# Point mutations in a minibinder against a helix-turn-helix protein

The binder covers a mostly helical surface, bordered by strands, on a helix-turn-helix domain-containing protein from the Terrabacteria group. Proline, leucine, tyrosine and methionine form a hydrophobic patch on this surface, with histidines and arginines nearby.

Target sequence: MTQAPSSSEELLQVLNALASPHRLRIIAALAGSRVYVSQLARQLQMNRPLLYMHLQRLEAAGLVTGTLETTRDGSSVKYFELVPFVLSLTPEAITEAMRSPQSEQVETGGAGTGGPQSGGSGEDKS

Starting sequence of the 76-residue minibinder: SEAEEKRELRRILREFAEYVEAQGMWRGPASPEEFKRLVREFLAGYDVERIKRLLRKFESDEDMKSFLVLIEMVEQ

Predicted complex (target, then binder):
């Protein structure tokens, strides 16, 4: 189970995702179980498209994941659940994140791996 | 007045929620790129720079702040 960001970019992405009262409330609401988006909006009394923006930012940081369910009548509903995470934020962890090399990809011929590591394992699936 | 401006912004937020619901995004498939496109389509009928100035006046309201952030995100 991955506990720490592997680069300074991943660390910043997680910290930026957590730096919102709305997003902390969303995380707290998901702590016990998966929750459908309509229920999250009612529970948090949040404008639904704004809730969706916050969920996408959390998902891009790898902190939540959305799942689309198809109901028996053929319509779709979406729920979210936490991706288990632990963030240990210490001077040592920060120092290590700033020293993380851009991984050299020896097997692929050495051209820079210009791709950032995305923390978003979640996807906004219908 | 500020009261009128705040009422205007709340109406716009309500219209935004209604627009998104009408497009089926809340229940159907949506990628981040599809969401951004839908937001840009909604905003096309507005003077976006004016809306951003108004929203900045009310940043203590978490929904106004969130909407401002969303607009700025889709402009990138």
């Amino acid at each position: 189970m991955t506990q720490a960001p592997s680069s300074s970019e991943e660390l910043l992405q997680v910290l930026n995702a957590l730096a919102s009262p709305h997003r902390l409330r969303i995380i707290a609401a998901l702590a016990g179980s998966r929750v459908y988006v309509s229920q999250l909006a009612r529970q948090l009394q949040m404008n639904r498209p704004l809730l969706y923006m916050h969920l996408q930012r959390l998902e891009a940081a790898g902190l939540v994941t959305g799942t689309l369910e198809t109901t028996r009548d053929g319509s779709s509903v979406k729920y979210f659940e936490l991706v288990p995470f632990v963030l240990s934020l210490t001077p040592e962890a920060i120092t290590e994140a700033m020293r993380s090399p851009q991984s050299e990809q020896v097997e692929t011929g050495g051209a820079g791996t210009g791709g950032p590591q995305s923390g978003g394992s979640g996807e906004d699936k219908s | 007045s500020e009261a009128e401006e705040k009422r205007e912004l709340r109406r716009i937020l309500r219209e935004f929620a209604e627009y998104v619901e009408a497009q089926g995004m809340w229940r159907g498939p949506a990628s981040p790129e599809e969401f951004k496109r839908l937001v840009r389509e909604f905003l096309a009928g507005y003077d976006v720079e004016r809306i951003k100035r108004l929203l900045r006046k009310f940043e203590s309201d978490e929904d106004m702040k969130s909407f401002l952030v969303l607009i700025e995100m889709v402009e990138q």

At the start, binder helix 1 lies against target Asn47, Arg48 and Pro49, helix 2 meets Pro49, Tyr52 and Met53, and the loop between them reaches a target strand. Binder helix 4 runs across target Pro21, His22, Leu50, Met53 and His54.

All structures and effects on binding are computed predictions, not laboratory measurements. Each variant adds one mutation to the incumbent, the best design so far, and is compared with it.

## Ser66Pro

According to the structural model, Ser66Pro sharply decreases binding. Binder Ser66, in helix 4, rests against target Leu50 and hydrogen-bonds to target His54. The variant has no reliable bound pose, so its contacts are unknown. Proline lacks both the hydroxyl and the backbone amide hydrogen, and probably disturbs the helix as well as removing that bond.

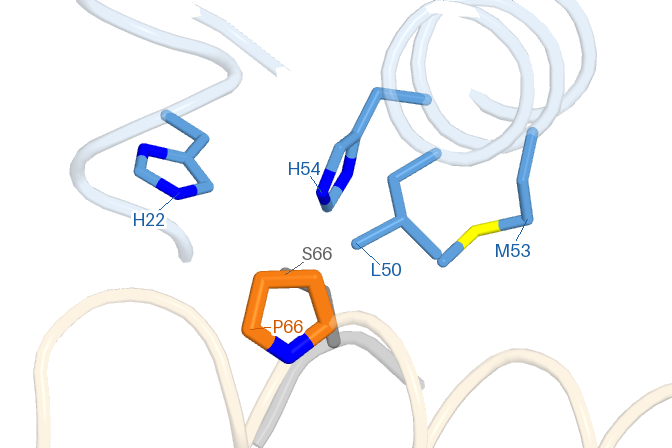
Ser66Pro overlaid on the incumbent's pose, with the old side chain in gray, the new one in orange, and target His22, Leu50, Met53 and His54 in blue. These views use one predicted model apiece and draw its polar contacts as dashes; a bond that most other predictions lack is treated as absent in the text.

## Asp63Trp

The binder with Asp63Trp is predicted to be a far weaker hit than the incumbent. Binder Asp63 lies one helical turn before Ser66 and also touches target Leu50. With tryptophan, the binder cannot be placed on the target with confidence, perhaps because the indole needs more room than this site offers.

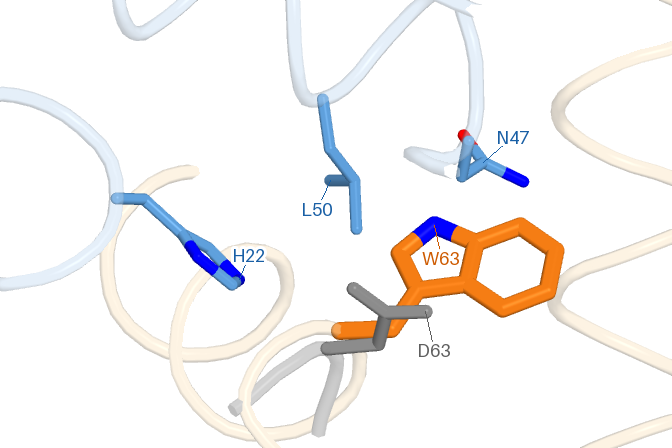
Asp63Trp overlaid on the incumbent's pose, with target His22, Asn47 and Leu50.

## Leu70Glu

For Leu70Glu, computed binding is much lower. Binder Leu70, further along helix 4, makes a hydrophobic contact with target Met53, and the variant yields no dependable complex. A likely reason is the cost of stripping water from a carboxylate beside a nonpolar side chain.

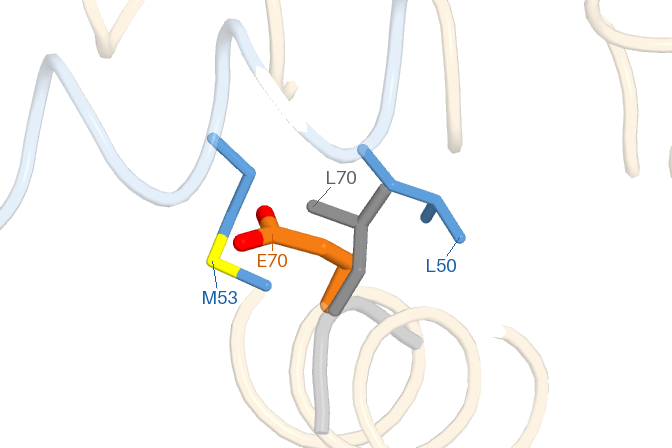
Leu70Glu overlaid on the incumbent's pose, with target Leu50 and Met53.

## Glu62Phe

In the prediction, Glu62Phe renders the binder far less sticky toward the target. Binder Glu62, early in helix 4, leans on target Pro21 and His22. An aromatic ring could in principle stack against either, but the variant's placement is uncertain. The position may be too tight or too exposed for a rigid hydrophobic group.

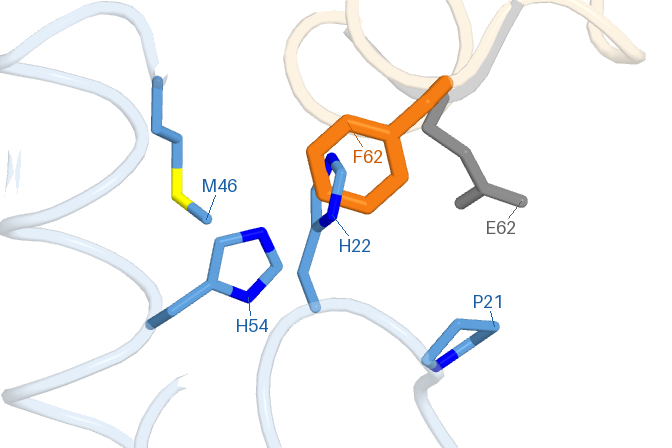
Glu62Phe overlaid on the incumbent's pose, with target Pro21, His22, Met46 and His54.

## Leu70Lys

With Leu70Lys, the binder is expected to bind much less tightly. Lysine replaces the helix 4 leucine that meets target Met53, and no trustworthy pose results. Since both charges fare badly here, the loss of a nonpolar contact seems to matter more than the sign of the charge. The starting design remains the incumbent.

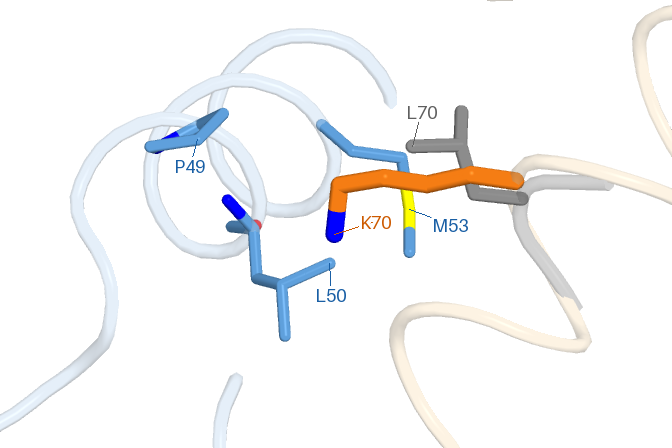
Leu70Lys overlaid on the incumbent's pose, with target Pro49, Leu50 and Met53.

## Phe16Leu

According to the structural model, Phe16Leu greatly increases binding. Binder position 16, in helix 1, contacts target Pro49 with either side chain, and the differences appear around it. Binder Leu13 gains packing against target Asn47 and Leu50, and binder Leu70 reaches target Pro49, while binder Phe67 draws away from target Leu50.

The smaller leucine plausibly lets the helices settle better around the hydrophobic patch while keeping a nonpolar surface against the proline. Phe16Leu is carried forward.

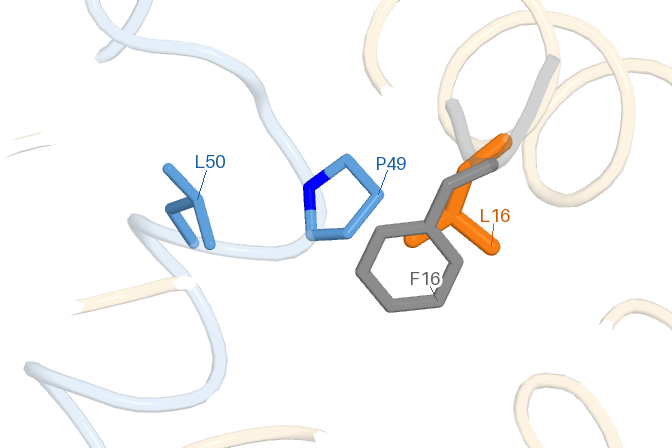
Phe16Leu with target Pro49 and Leu50.

## Phe67Val

The binder with Phe67Val is a far weaker predicted hit than the new incumbent. Binder Phe67, in helix 4, now only grazes target Leu50, yet valine leaves the binder without a reliable pose. So slight a contact does not explain the loss. The ring may support the binder's own core, and valine is also a poorer helix former.

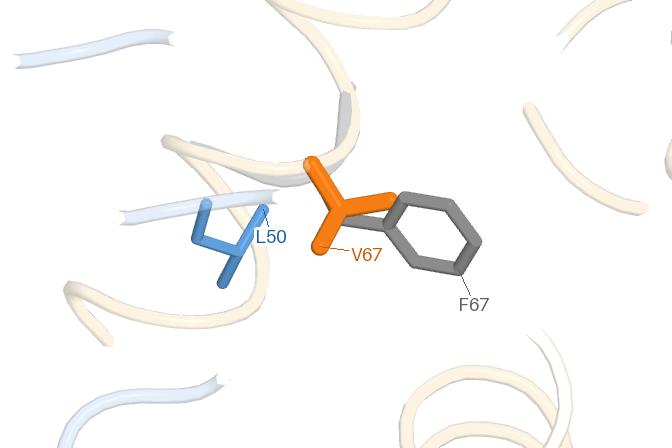
Phe67Val overlaid on the incumbent's pose, with target Leu50.

## Asp63Gly

For Asp63Gly, modelled binding is much lower. In this incumbent, binder Asp63 hydrogen-bonds to target His22 and sits against target Leu50, whereas glycine scarcely reaches either. Glycine may also loosen helix 4. Together with the tryptophan variant, this suggests that the site suits a compact side chain able to accept a hydrogen bond.

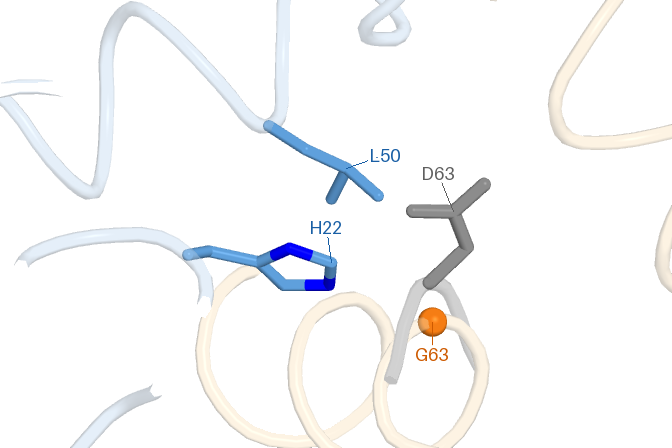
Asp63Gly with target His22 and Leu50.

## Pro32Glu

As modelled, Pro32Glu makes the binder neither appreciably more nor less sticky. Binder Pro32, in helix 2, touches target Gln56, and glutamate does the same. This contact appears to tolerate quite different side chains, and the incumbent keeps its proline.

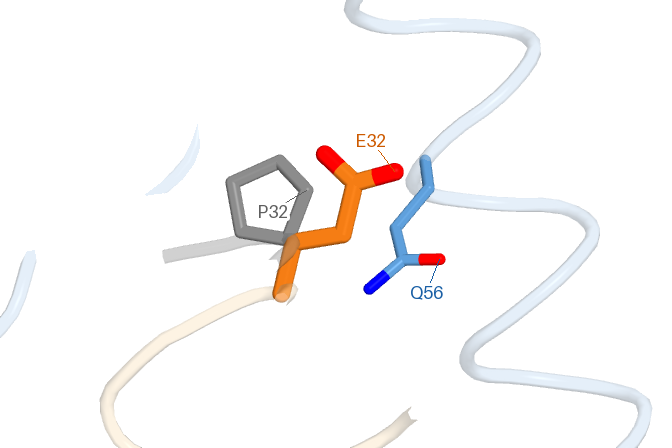
Pro32Glu with target Gln56.

## Glu62Ser

With Glu62Ser, the binder is expected to bind less tightly. Binder Glu62 lies against both target Pro21 and His22. Serine keeps the contact with His22 and adds a hydrogen bond to it, but loses the packing on Pro21. The new bond apparently does not repay that loss. Given the phenylalanine result, the position seems to favor reach combined with flexibility or polarity.

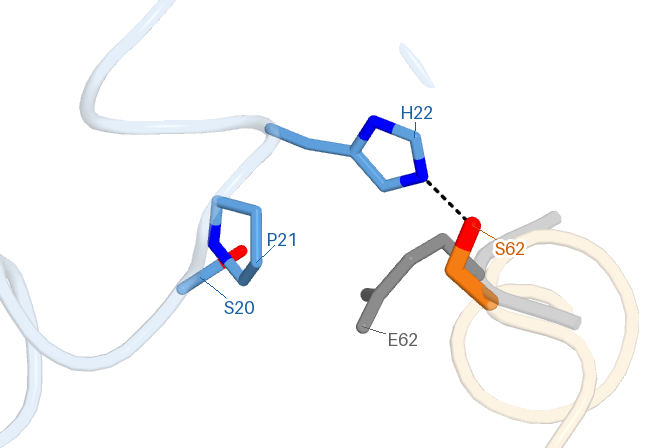
Glu62Ser with target Ser20, Pro21 and His22.

## Ser66Val

The structural model indicates that Ser66Val strongly decreases binding. Valine cannot reproduce the hydrogen bond from binder Ser66 to target His54, and no convincing complex emerges. Although target Leu50 offers a hydrophobic neighbor, a branched, wholly nonpolar side chain probably fits poorly so close to the histidine.

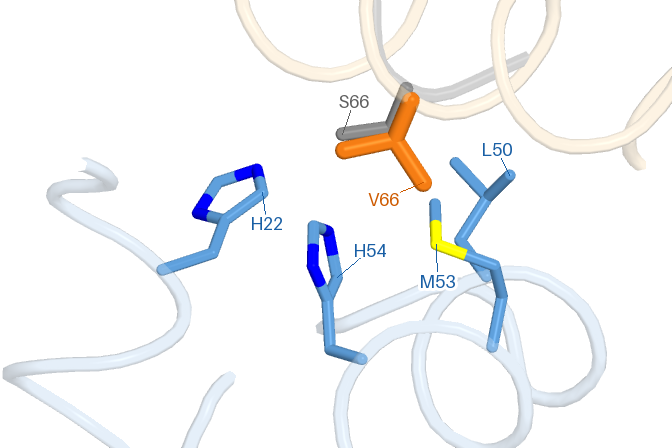
Ser66Val overlaid on the incumbent's pose, with target His22, Leu50, Met53 and His54.

## Val69Glu

The binder with Val69Glu is predicted to be a stronger hit than the incumbent. Binder Val69, in helix 4, contacts target Met53. Glutamate preserves that contact and adds salt bridges to target Arg23 and Arg57. Elsewhere, binder Val20 gains contact with target Tyr52, the backbones of binder Arg27 and target Lys78 form a hydrogen bond, and binder Leu13 loses its packing against target Asn47.

The gain probably arises because glutamate suits the edge of the patch: its methylene groups can cover the methionine while its carboxylate reaches the arginines. Val69Glu is carried forward with Phe16Leu.

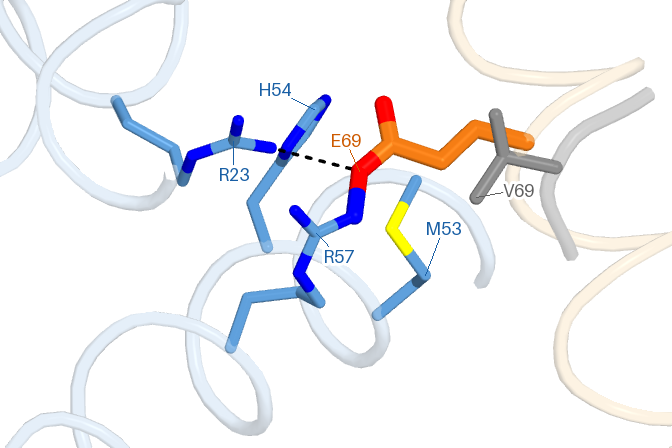
Val69Glu with target Arg23, Met53, His54 and Arg57.

## Ser66Glu

For Ser66Glu, predicted binding is lower. Where binder Ser66 meets only target Leu50 and His54, glutamate hydrogen-bonds to target His22 and His54 and presses against both, as well as Leu50 and Met53. However, binder Asp63 loses its hydrogen bond to target His22, binder Glu69 its salt bridge to target Arg23, and binder Phe35 its contact with target Met53. The longer side chain seems to gain its contacts at the expense of the surrounding interface.

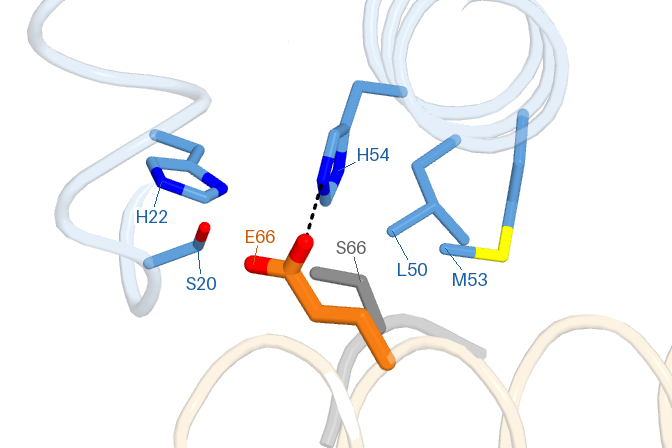
Ser66Glu with target Ser20, His22, Leu50, Met53 and His54.

## Leu16Met

In the prediction, Leu16Met leaves the binder about as sticky as before. Methionine rests on target Pro49 just as binder Leu16 does. The comparison with phenylalanine suggests that this helix 1 position prefers a medium-sized, nonaromatic hydrophobic residue, with some latitude in shape. Leucine is retained.

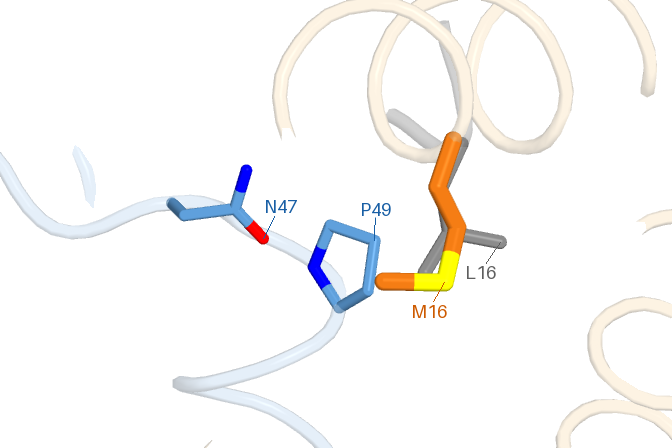
Leu16Met with target Asn47 and Pro49.

## Ser66Thr

With Ser66Thr, the binder is expected to hold the target less tightly. Threonine touches target Leu50 and His54 but, despite its hydroxyl, lacks serine's hydrogen bond to His54. Binder Glu62 gains a hydrogen bond to target Ser20, while binder Glu69 loses its salt bridge to target Arg23 and binder Leu70 its contact with target Leu50. The added methyl group may misdirect the hydroxyl and shift helix 4, and serine stays in place.

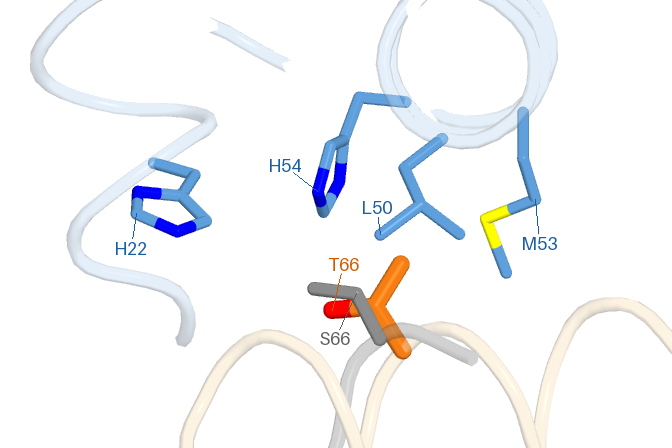
Ser66Thr with target His22, Leu50, Met53 and His54.

## Leu70Lys

According to the structural model, Leu70Lys greatly decreases binding when added to Phe16Leu and Val69Glu. Binder Leu70 now sits against both target Leu50 and Met53, and lysine again leaves the bound arrangement unresolved. The two retained mutations apparently cannot offset a charge placed on the hydrophobic patch.

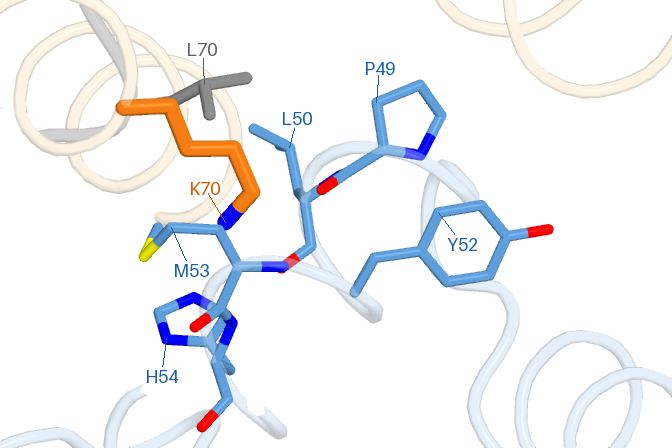
Leu70Lys overlaid on the incumbent's pose, with target Pro49, Leu50, Tyr52, Met53 and His54.

## The final design and the target's preferences

The best design in the series carries Phe16Leu and Val69Glu, and its predicted binding is far better than that of the starting design. Its interface is modelled with confidence.

Final sequence: SEAEEKRELRRILRELAEYVEAQGMWRGPASPEEFKRLVREFLAGYDVERIKRLLRKFESDEDMKSFLELIEMVEQ

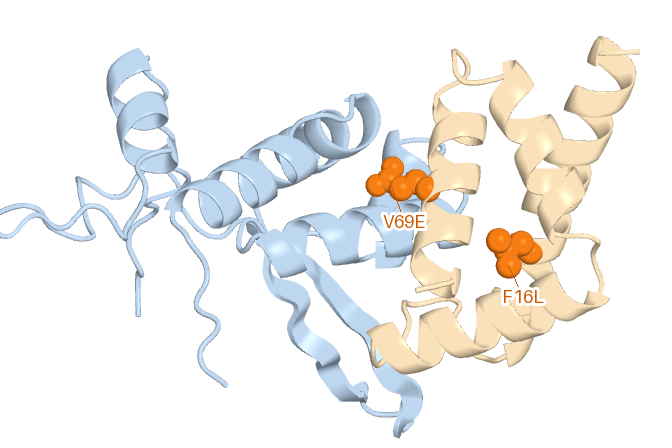
The whole final complex, with the target in pale blue, the binder in pale orange, and binder Leu16 and Glu69 as orange spheres.

The predictions favor nonpolar cover for target Pro49, Leu50, Tyr52 and Met53, supplied by binder Leu13, Leu16, Ala17, Val20, Phe35, Leu70 and Met73. Of these, only positions 16 and 70 are varied: leucine or methionine suits the first, and leucine is strongly preferred to a charged residue at the second. The binder loop from Met25 to Pro29, also unvaried, adds hydrogen bonds to target Arg48, Tyr52, Ser75 and Lys78, mostly through its backbone.

Around that patch, the predictions favor polar side chains of particular sizes on binder helix 4. Glu62 reaches target Pro21 and His22, the compact Asp63 bonds to target His22, the small Ser66 bonds to target His54, and Glu69 pairs with target Arg23 and Arg57.

On the binder, they disfavor the aromatic residues tried at 16, 62 and 63, shortened side chains at 62, 63 and 67, either charge at 70, and every tested replacement of Ser66, including one that makes more contacts of its own.